The target is a nucleotidyltransferase domain-containing protein from Halobaculum.

Target sequence: MGLSATQETVLDELVGRVPDGVTWCVFGSAAAALHGHDVEPSDIDVFTTEAGAERIRSVFPDAFVGTKELGVSQIDEYRMRGEEVEVVYSVSAKGNQEPLVDLADSEIGSSDGRGVPVLPVRPLVAAYRAMGKHDTAAELAEWFGIESD

Starting minibinder sequence: SRERERRAFARAMAIITLSLNGVDVDGDLTINVVSYEDDDYYYYDLYVTDANGRRYTLTPRERKN

Computed backbone of the complex, before any changes:
């Protein structure tokens, strides 16, 4: 249940080889599994900046499959030890009249003791709601004891 | 449809981006998407209002070719 041994090995490689100055986190069902939800992810979703994505491509050139563009995001596809890893990079965000600060000032949680950066549960639920995946969001909210709303 | 999926994914990306930049995304968060294009790109402007009334704009784009 949860992440496979191979998926955990892939995450360890990401943590070990992606430089500390790159801001990234796991999201999607792998993030839910890292938080302890009873799910078996089919792939690993990583969110990062455009600069972070470039750095990750430079570290894993042999695993890189290609880049696709999907609306607001670019998605770099990797195959690592037979696991599919999708690296999704951020869009610019601005406050009312001021830009947001760099992701380096962001707080990213870790839930497994291996130092894997993982999107916190509340933002994860909010992202699923925004995607219209209301059943998934409600399941996660119930599992983690988060107020529905 | 593919367009509906792109807009839904755009909303999720905005939430993740804002969360990583320290914005509280737990409260009421309104996300409006305005689509338009020029010769080179499709644009999906995202207008976000958080529970405190703060406004954010993300201006992602997709190259046409």
């Amino acid at each position: 249940m949860g992440l496979s041994a191979t998926q955990e090995t892939v995450l360890d490689e990401l943590v070990g080889r992606v430089p500390d100055g790159v801001t990234w986190c796991v999201f999607g069902s792998a993030a839910a599994a890292l938080h302890g939800h009873d799910v078996e992810p089919s792939d690993i979703d990583v969110f990062t900046t455009e600069a972070g994505a470039e750095r990750i491509r430079s570290v894993f050139p042999d695993a890189f499959v290609g880049t696709k563009e999907l609306g607001v995001s670019q998605i770099d596809e990797y195959r690592m030890r037979g696991e599919e890893v999708e690296v999704v990079y951020s869009v610019s965000a601005k406050g009312n009249q001021e830009p947001l600060v760099d992701l380096a000032d962001s707080e990213i949680g870790s839930s497994d003791g291996r130092g894997v950066p993982v999107l916190p549960v509340r933002p994860l639920v909010a992202a699923y709601r925004a995607m219209g995946k209301h059943d998934t969001a409600a399941e996660l909210a119930e599992w983690f004891g988060i107020e529905s709303d | 449809s593919r367009e509906r999926e792109r807009r839904a994914f755009a909303r999720a990306m905005a939430i993740i981006t804002l969360s990583l930049n320290g914005v509280d995304v737990d409260g009421d968060l309104t996300i409006n998407v305005v689509s338009y294009e020029d010769d080179d790109y499709y644009y999906y402007d995202l207008y976000v209002t958080d529970a405190n009334g703060r406004r954010y704009t993300l201006t992602p784009r997709e190259r046409k070719n």

All structures and outcomes below are computed rather than measured, with each mutation's effect inferred from a prediction of the complex.

## Variant 1: T57I

T57I, in the binder's third strand, leaves predicted binding essentially unchanged. Isoleucine keeps threonine's strand-friendly branching but gives up its hydroxyl. Neither sequence docks on the target with confidence, so there are no reliable contacts to compare. The starting design remains the incumbent, the best design so far and the base for each new variant.

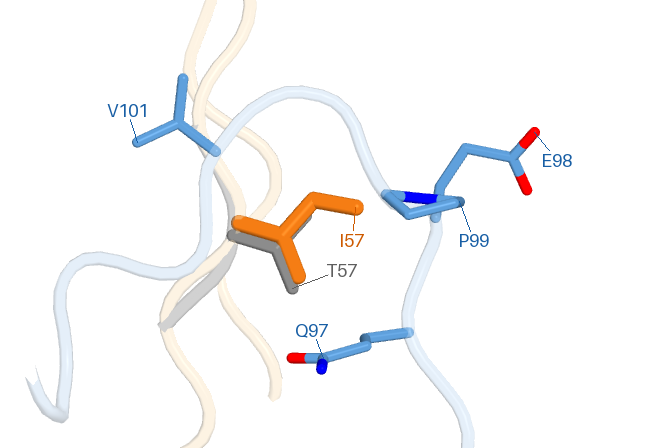
T57I near target Q97, E98, P99 and V101, with the old binder overlaid on the new pose, the old side chain in gray, the new one in orange and target residues in blue. Each close-up shows one of several predicted models, with close polar atoms joined by dashes; the text counts only contacts that most of the models share.

## Variant 2: I15R

I15R, in the binder's first helix, is predicted to weaken binding. A compact hydrophobic side chain becomes long and positively charged, which could be costly in a nonpolar setting. Placement is uncertain before and after, so this remains conjecture, and I15 is kept.

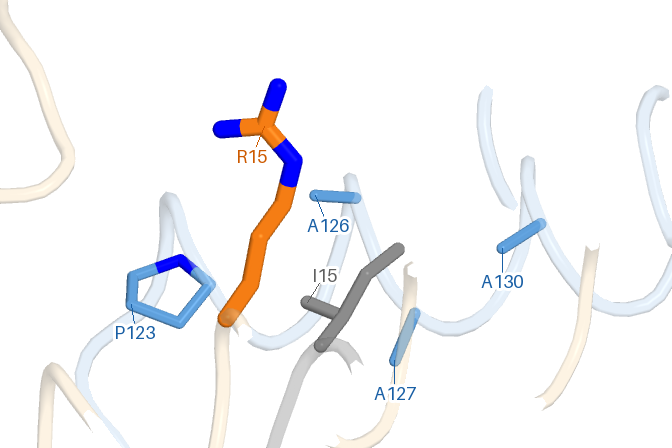
I15R beside target P123, A126, A127 and A130.

## Variant 3: L18V

With L18V, in the same helix, predicted affinity is lower. Valine is shorter than leucine and less suited to helices, so the effect may lie in the binder's own fold. No dependable interface exists to check this against, and the mutation is dropped.

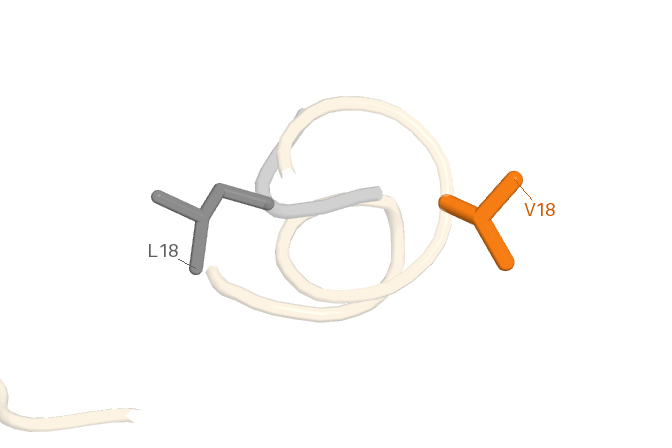
L18V, with the old binder overlaid on the new pose and no target residue close enough to show.

## Variant 4: I15M

I15M ranks lower than the incumbent. Unlike arginine, methionine keeps this helix position hydrophobic, so charge alone cannot account for both results. Isoleucine's compact, branched shape may matter, although the binder's position on the target is still unresolved. I15 stays.

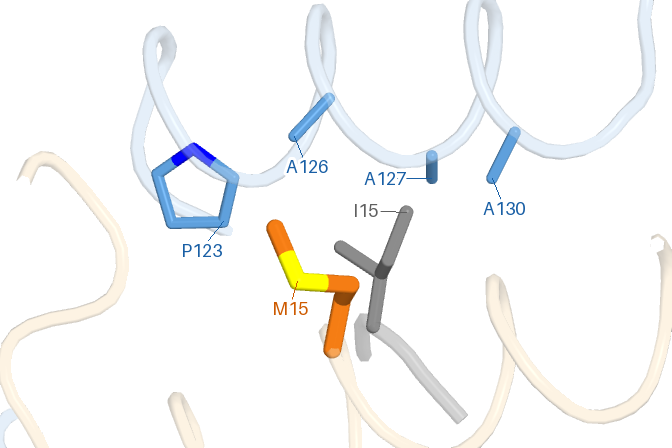
I15M beside target P123, A126, A127 and A130.

## Variant 5: M13A

Predicted binding is about the same with M13A, which trims a flexible hydrophobic side chain on the first helix to a methyl group. Neither form has a well-defined binding mode, so the result says little about what methionine could do in one. The incumbent keeps M13.

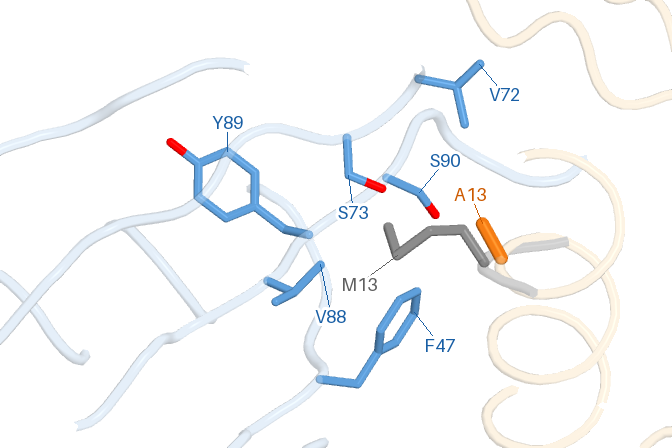
M13A near target F47, V72, S73, V88, Y89 and S90.

## Variant 6: E62K

E62K, in the binder's fourth strand, makes no appreciable difference to predicted affinity. The charge goes from negative to positive, but docking remains uncertain and no charge partner can be assigned to either residue. The mutation is not retained.

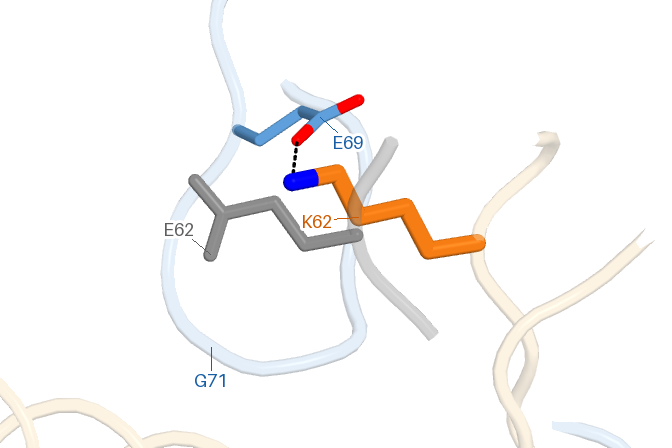
E62K beside target E69 and G71.

## Variant 7: A8G

A8G is predicted to impair binding. Glycine adds backbone flexibility and generally destabilizes helices, so it may loosen the binder's first helix. With no trustworthy pose for either sequence, the loss cannot be traced to a contact. A8 is kept.

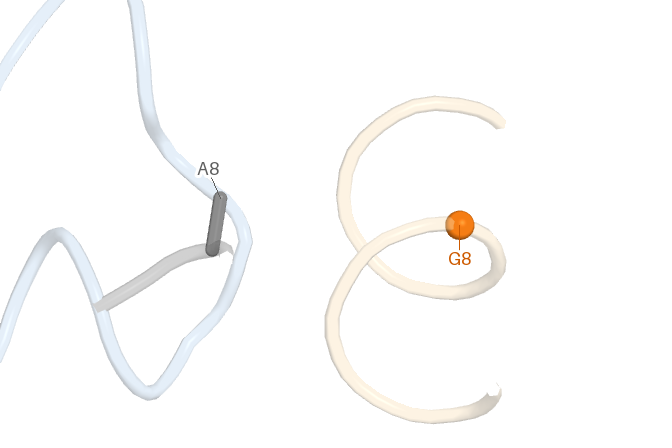
A8G, with the old binder overlaid on the new pose and no target residue within drawing range.

## Variant 8: I16W

Predicted binding is reduced by I16W, also in the first helix. Tryptophan is hydrophobic too, but its rigid double ring needs much more room than isoleucine. Crowding is plausible, though the unsettled models cannot show it, and the incumbent stands.

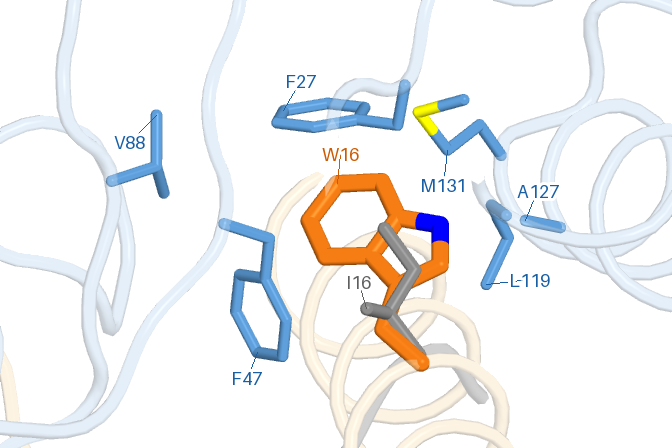
I16W among target F27, F47, V88, L119, A127 and M131.

## Variant 9: A12K

A12K lowers predicted affinity. Lysine brings both length and positive charge to a helix position that held only a methyl group. Either could be responsible, and the complex is too uncertain to separate them. The variant is set aside.

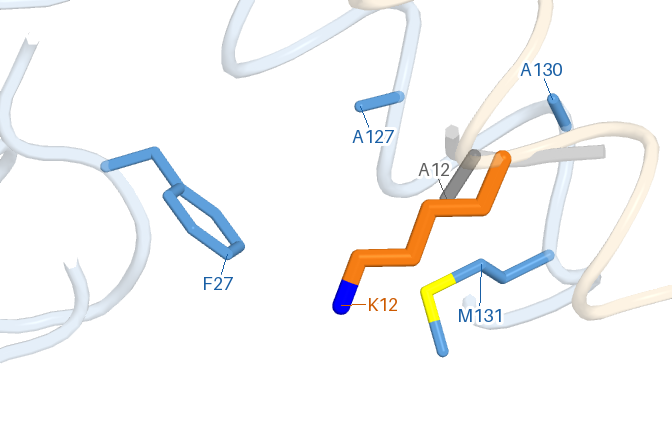
A12K near target F27, A127, A130 and M131.

## Variant 10: A10W

The A10W variant ranks lower. It replaces a small, helix-favoring residue in the first helix with a bulky aromatic one. The added surface yields no reliable docking, and no contacts are available to explain the decline. A10 remains.

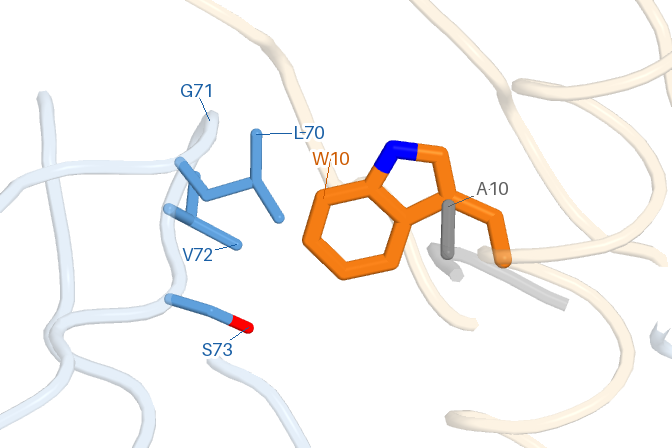
A10W beside target L70, G71, V72 and S73.

## Variant 11: V25S

V25S, in a binder loop, leaves predicted binding about level. Exchanging a hydrophobic side chain for a small polar one does nothing to settle the binder on the target, and the mutation is not carried forward.

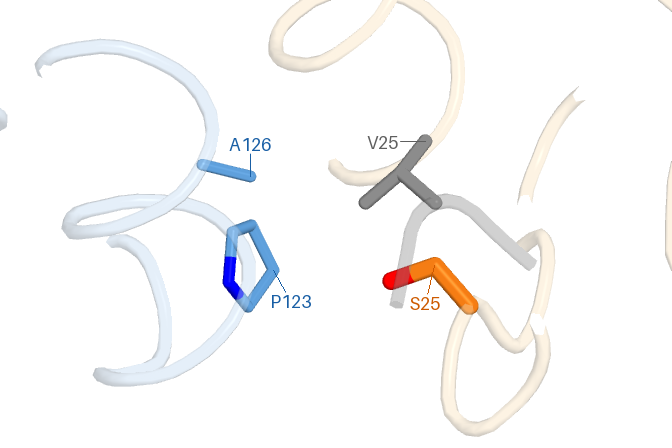
V25S near target P123 and A126.

## Variant 12: A12W

A12W is predicted to weaken binding. Tryptophan and lysine differ greatly in chemistry, but both are much larger than alanine, which suggests that space is limited at this helix position. Neither has a credible pose to confirm it. The starting design is still the incumbent.

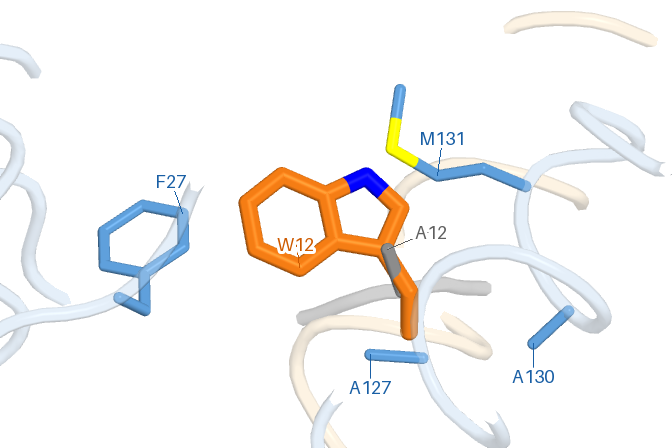
A12W near target F27, A127, A130 and M131.

## Variant 13: F9Q

F9Q, in the first helix, is predicted to strengthen binding greatly, and the binder now docks with confidence. Its Q9 hydrogen-bonds to the backbone of target L70 and V72, forms another hydrogen bond with S73, and packs against G71 and V72.

This stretch of the target offers polar backbone groups even where its side chains are hydrophobic. Glutamine's amide can both donate and accept hydrogen bonds, whereas phenylalanine's ring cannot make comparable ones. These directional bonds probably fix the helix in place, although relief from the ring's bulk may also contribute. The variant becomes the incumbent.

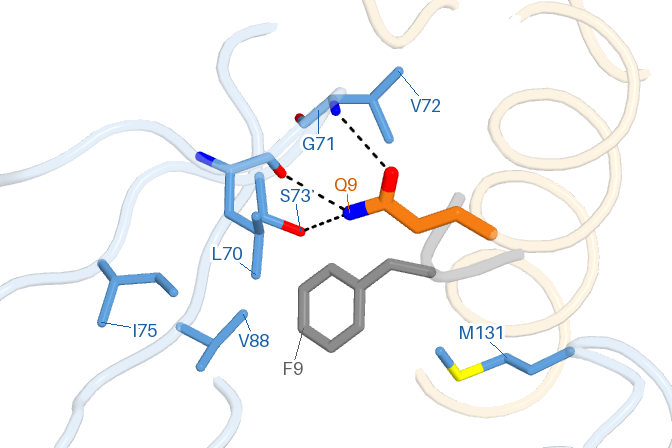
F9Q with target L70, G71, V72, S73, I75, V88 and M131.

## Variant 14: A12L

Predicted affinity is far lower with A12L. In the incumbent, the binder's A12 sits against A127 and M131 on a target helix, and with leucine the complex no longer has a well-defined arrangement. Leucine suits helices and is hydrophobic, so size is the likely problem. Together with the lysine and tryptophan results, this suggests that the two helices approach too closely here for a large side chain. A12 is retained.

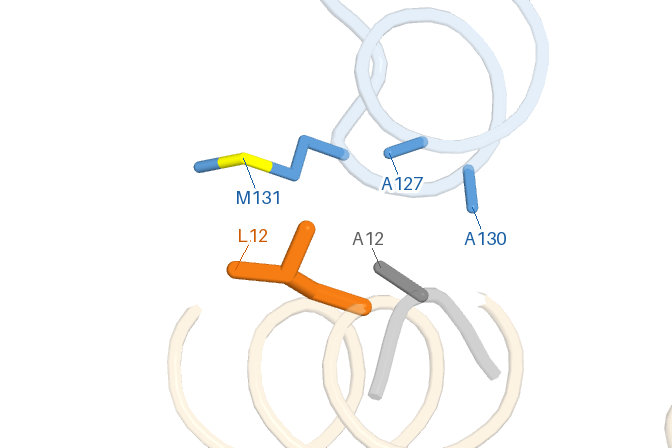
A12L against target A127, A130 and M131.

## Variant 15: M13A

M13A, now in the F9Q background, is predicted to impair binding severely. The binder's M13 packs against target F47, V72 and S90, while alanine only grazes F47 and S90. The effect spreads one helical turn away, where the binder's Q9 loses its hydrogen bonds to the backbone of target L70 and V72, along with its packing on V72.

Methionine appears to fill space that holds the helix in position for those bonds. The same mutation was neutral in the starting design, probably because there was no settled interface to disrupt. M13 is kept.

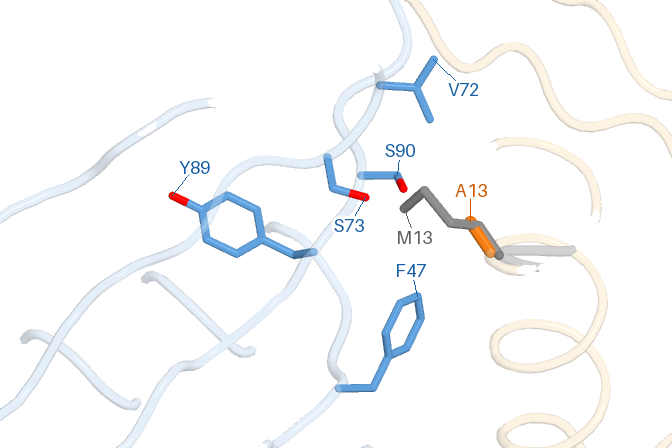
M13A near target F47, V72, S73, Y89 and S90.

## Variant 16: R54Y

R54Y, in the third strand, has little effect on predicted binding. The binder's R54 only brushes target D102, and tyrosine makes no consistent contact with the target. Despite their opposite charges, the arginine and aspartate seem to contribute little as a pair. The incumbent is unchanged.

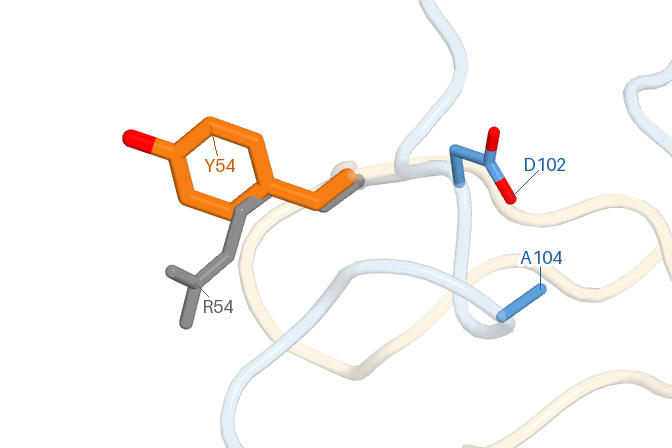
R54Y near target D102 and A104.

## Variant 17: T17E

T17E, in the first helix, is predicted to improve binding. Threonine makes only marginal contact with target F47, while glutamate packs against it. The longer side chain can plausibly lay its methylene groups on the ring while leaving its carboxylate in water, and glutamate also favors helices more than threonine does. No salt bridge appears at this position. The mutation joins F9Q in the incumbent.

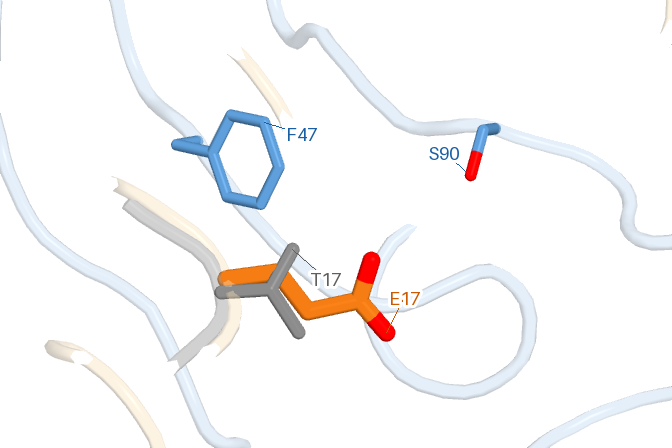
T17E beside target F47 and S90.

## Variant 18: D24R

Predicted affinity is higher with D24R, in a binder loop. Aspartate has no persistent target contact, whereas arginine packs against target E107 and forms a salt bridge with it. Greater reach and a complementary charge are the likely reasons for the gain.

The interface also adjusts elsewhere. Binder A10 gains packing on target V72, binder I15 gains packing on target P123, and binder R61 forms a backbone-to-backbone hydrogen bond with target V91. Packing is lost between binder L20 and target I108, and between binder D26 and target R122. The salt bridge may therefore be only part of the benefit. This variant is the new incumbent.

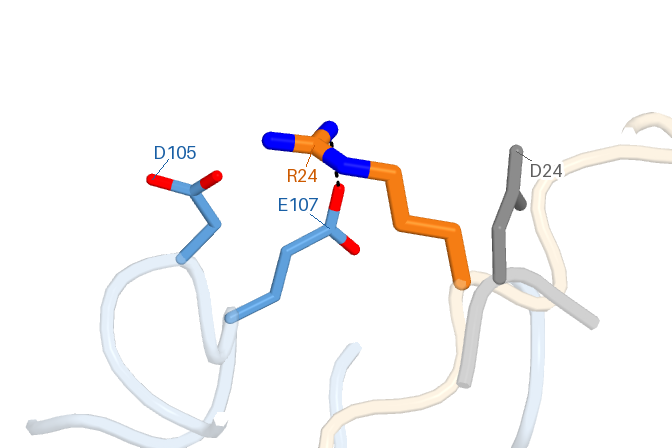
D24R near target D105 and E107.

## Variant 19: E17L

E17L sharply reduces predicted binding. Leucine packs on target F47 just as glutamate does, so the local contact does not explain the drop. Elsewhere, binder M13 gains packing on target V72 and S90, and binder L20 regains target I108. Three packing contacts disappear: binder A10 with target V72, binder L20 with target T48, and binder R24 with target E107.

These exchanges suggest that the helix sits differently with leucine. Glutamate's unbranched stem and polar tip may suit the position better, but the cause is uncertain. E17 is retained.

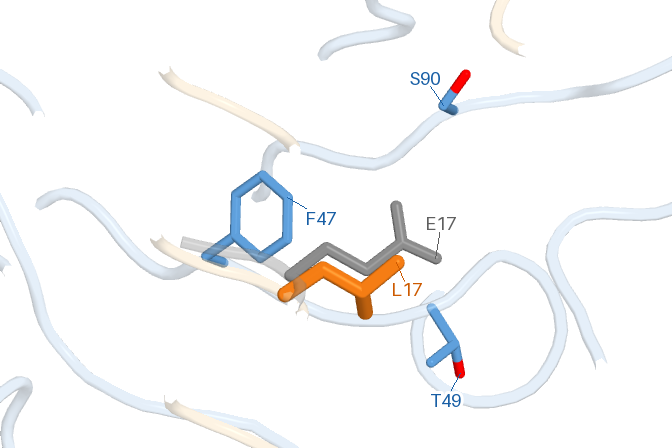
E17L near target F47, T49 and S90.

## The resulting design

The best design is variant 18, carrying F9Q, T17E and D24R. It ranks far higher than the start and has a confidently predicted interface.

Final sequence: SRERERRAQARAMAIIELSLNGVRVDGDLTINVVSYEDDDYYYYDLYVTDANGRRYTLTPRERKN

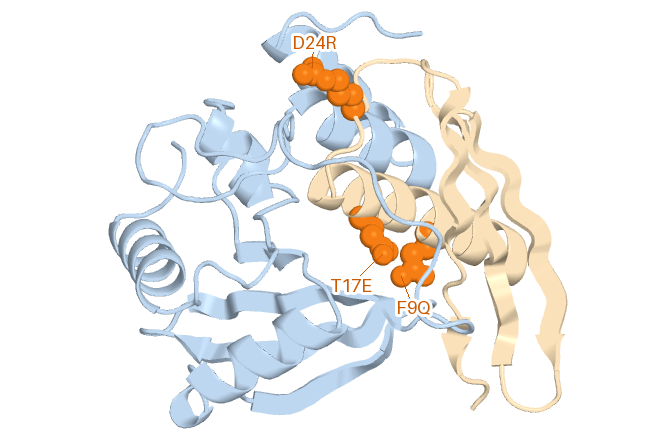
The whole final complex, with the target in pale blue, the binder in pale orange and the side chains that differ from the start as orange spheres.

## What the predictions favor

The predictions favor a binder helix anchored by glutamine at position 9, which hydrogen-bonds to the target's L70–S73 stretch. Alanine suits position 12, against target A127 and M131, and position 10, against target V72. Methionine is strongly preferred to alanine at position 13 in the F9Q background, although it is not among the final model's steady contacts.

Further along the helix, aliphatic side chains meet largely nonpolar target surface. Binder I15 lies on P123 and A126, binder I16 on F27, F47, L119 and A127, and binder L20 on T23, W24, C25, F47 and T48. Glutamate is favored at position 17, beside target F47, and arginine at position 24, opposite target E107.

A second group of contacts comes from binder T59 and R61, which make backbone hydrogen bonds with target A93 and V91 respectively, and from a salt bridge between binder R63 and target E69. These residues and binder L20 were never varied, so their side-chain preferences are untested.

The clearest changes to avoid are enlarging position 12, trimming position 13 to alanine, placing leucine at 17 and keeping phenylalanine at 9. Tryptophan at 10 or 16, arginine or methionine at 15, glycine at 8 and valine at 18 are also disfavored, though only in designs whose docking was uncertain. Overall, the predictions favor close fit and well-placed polar groups over added hydrophobic bulk.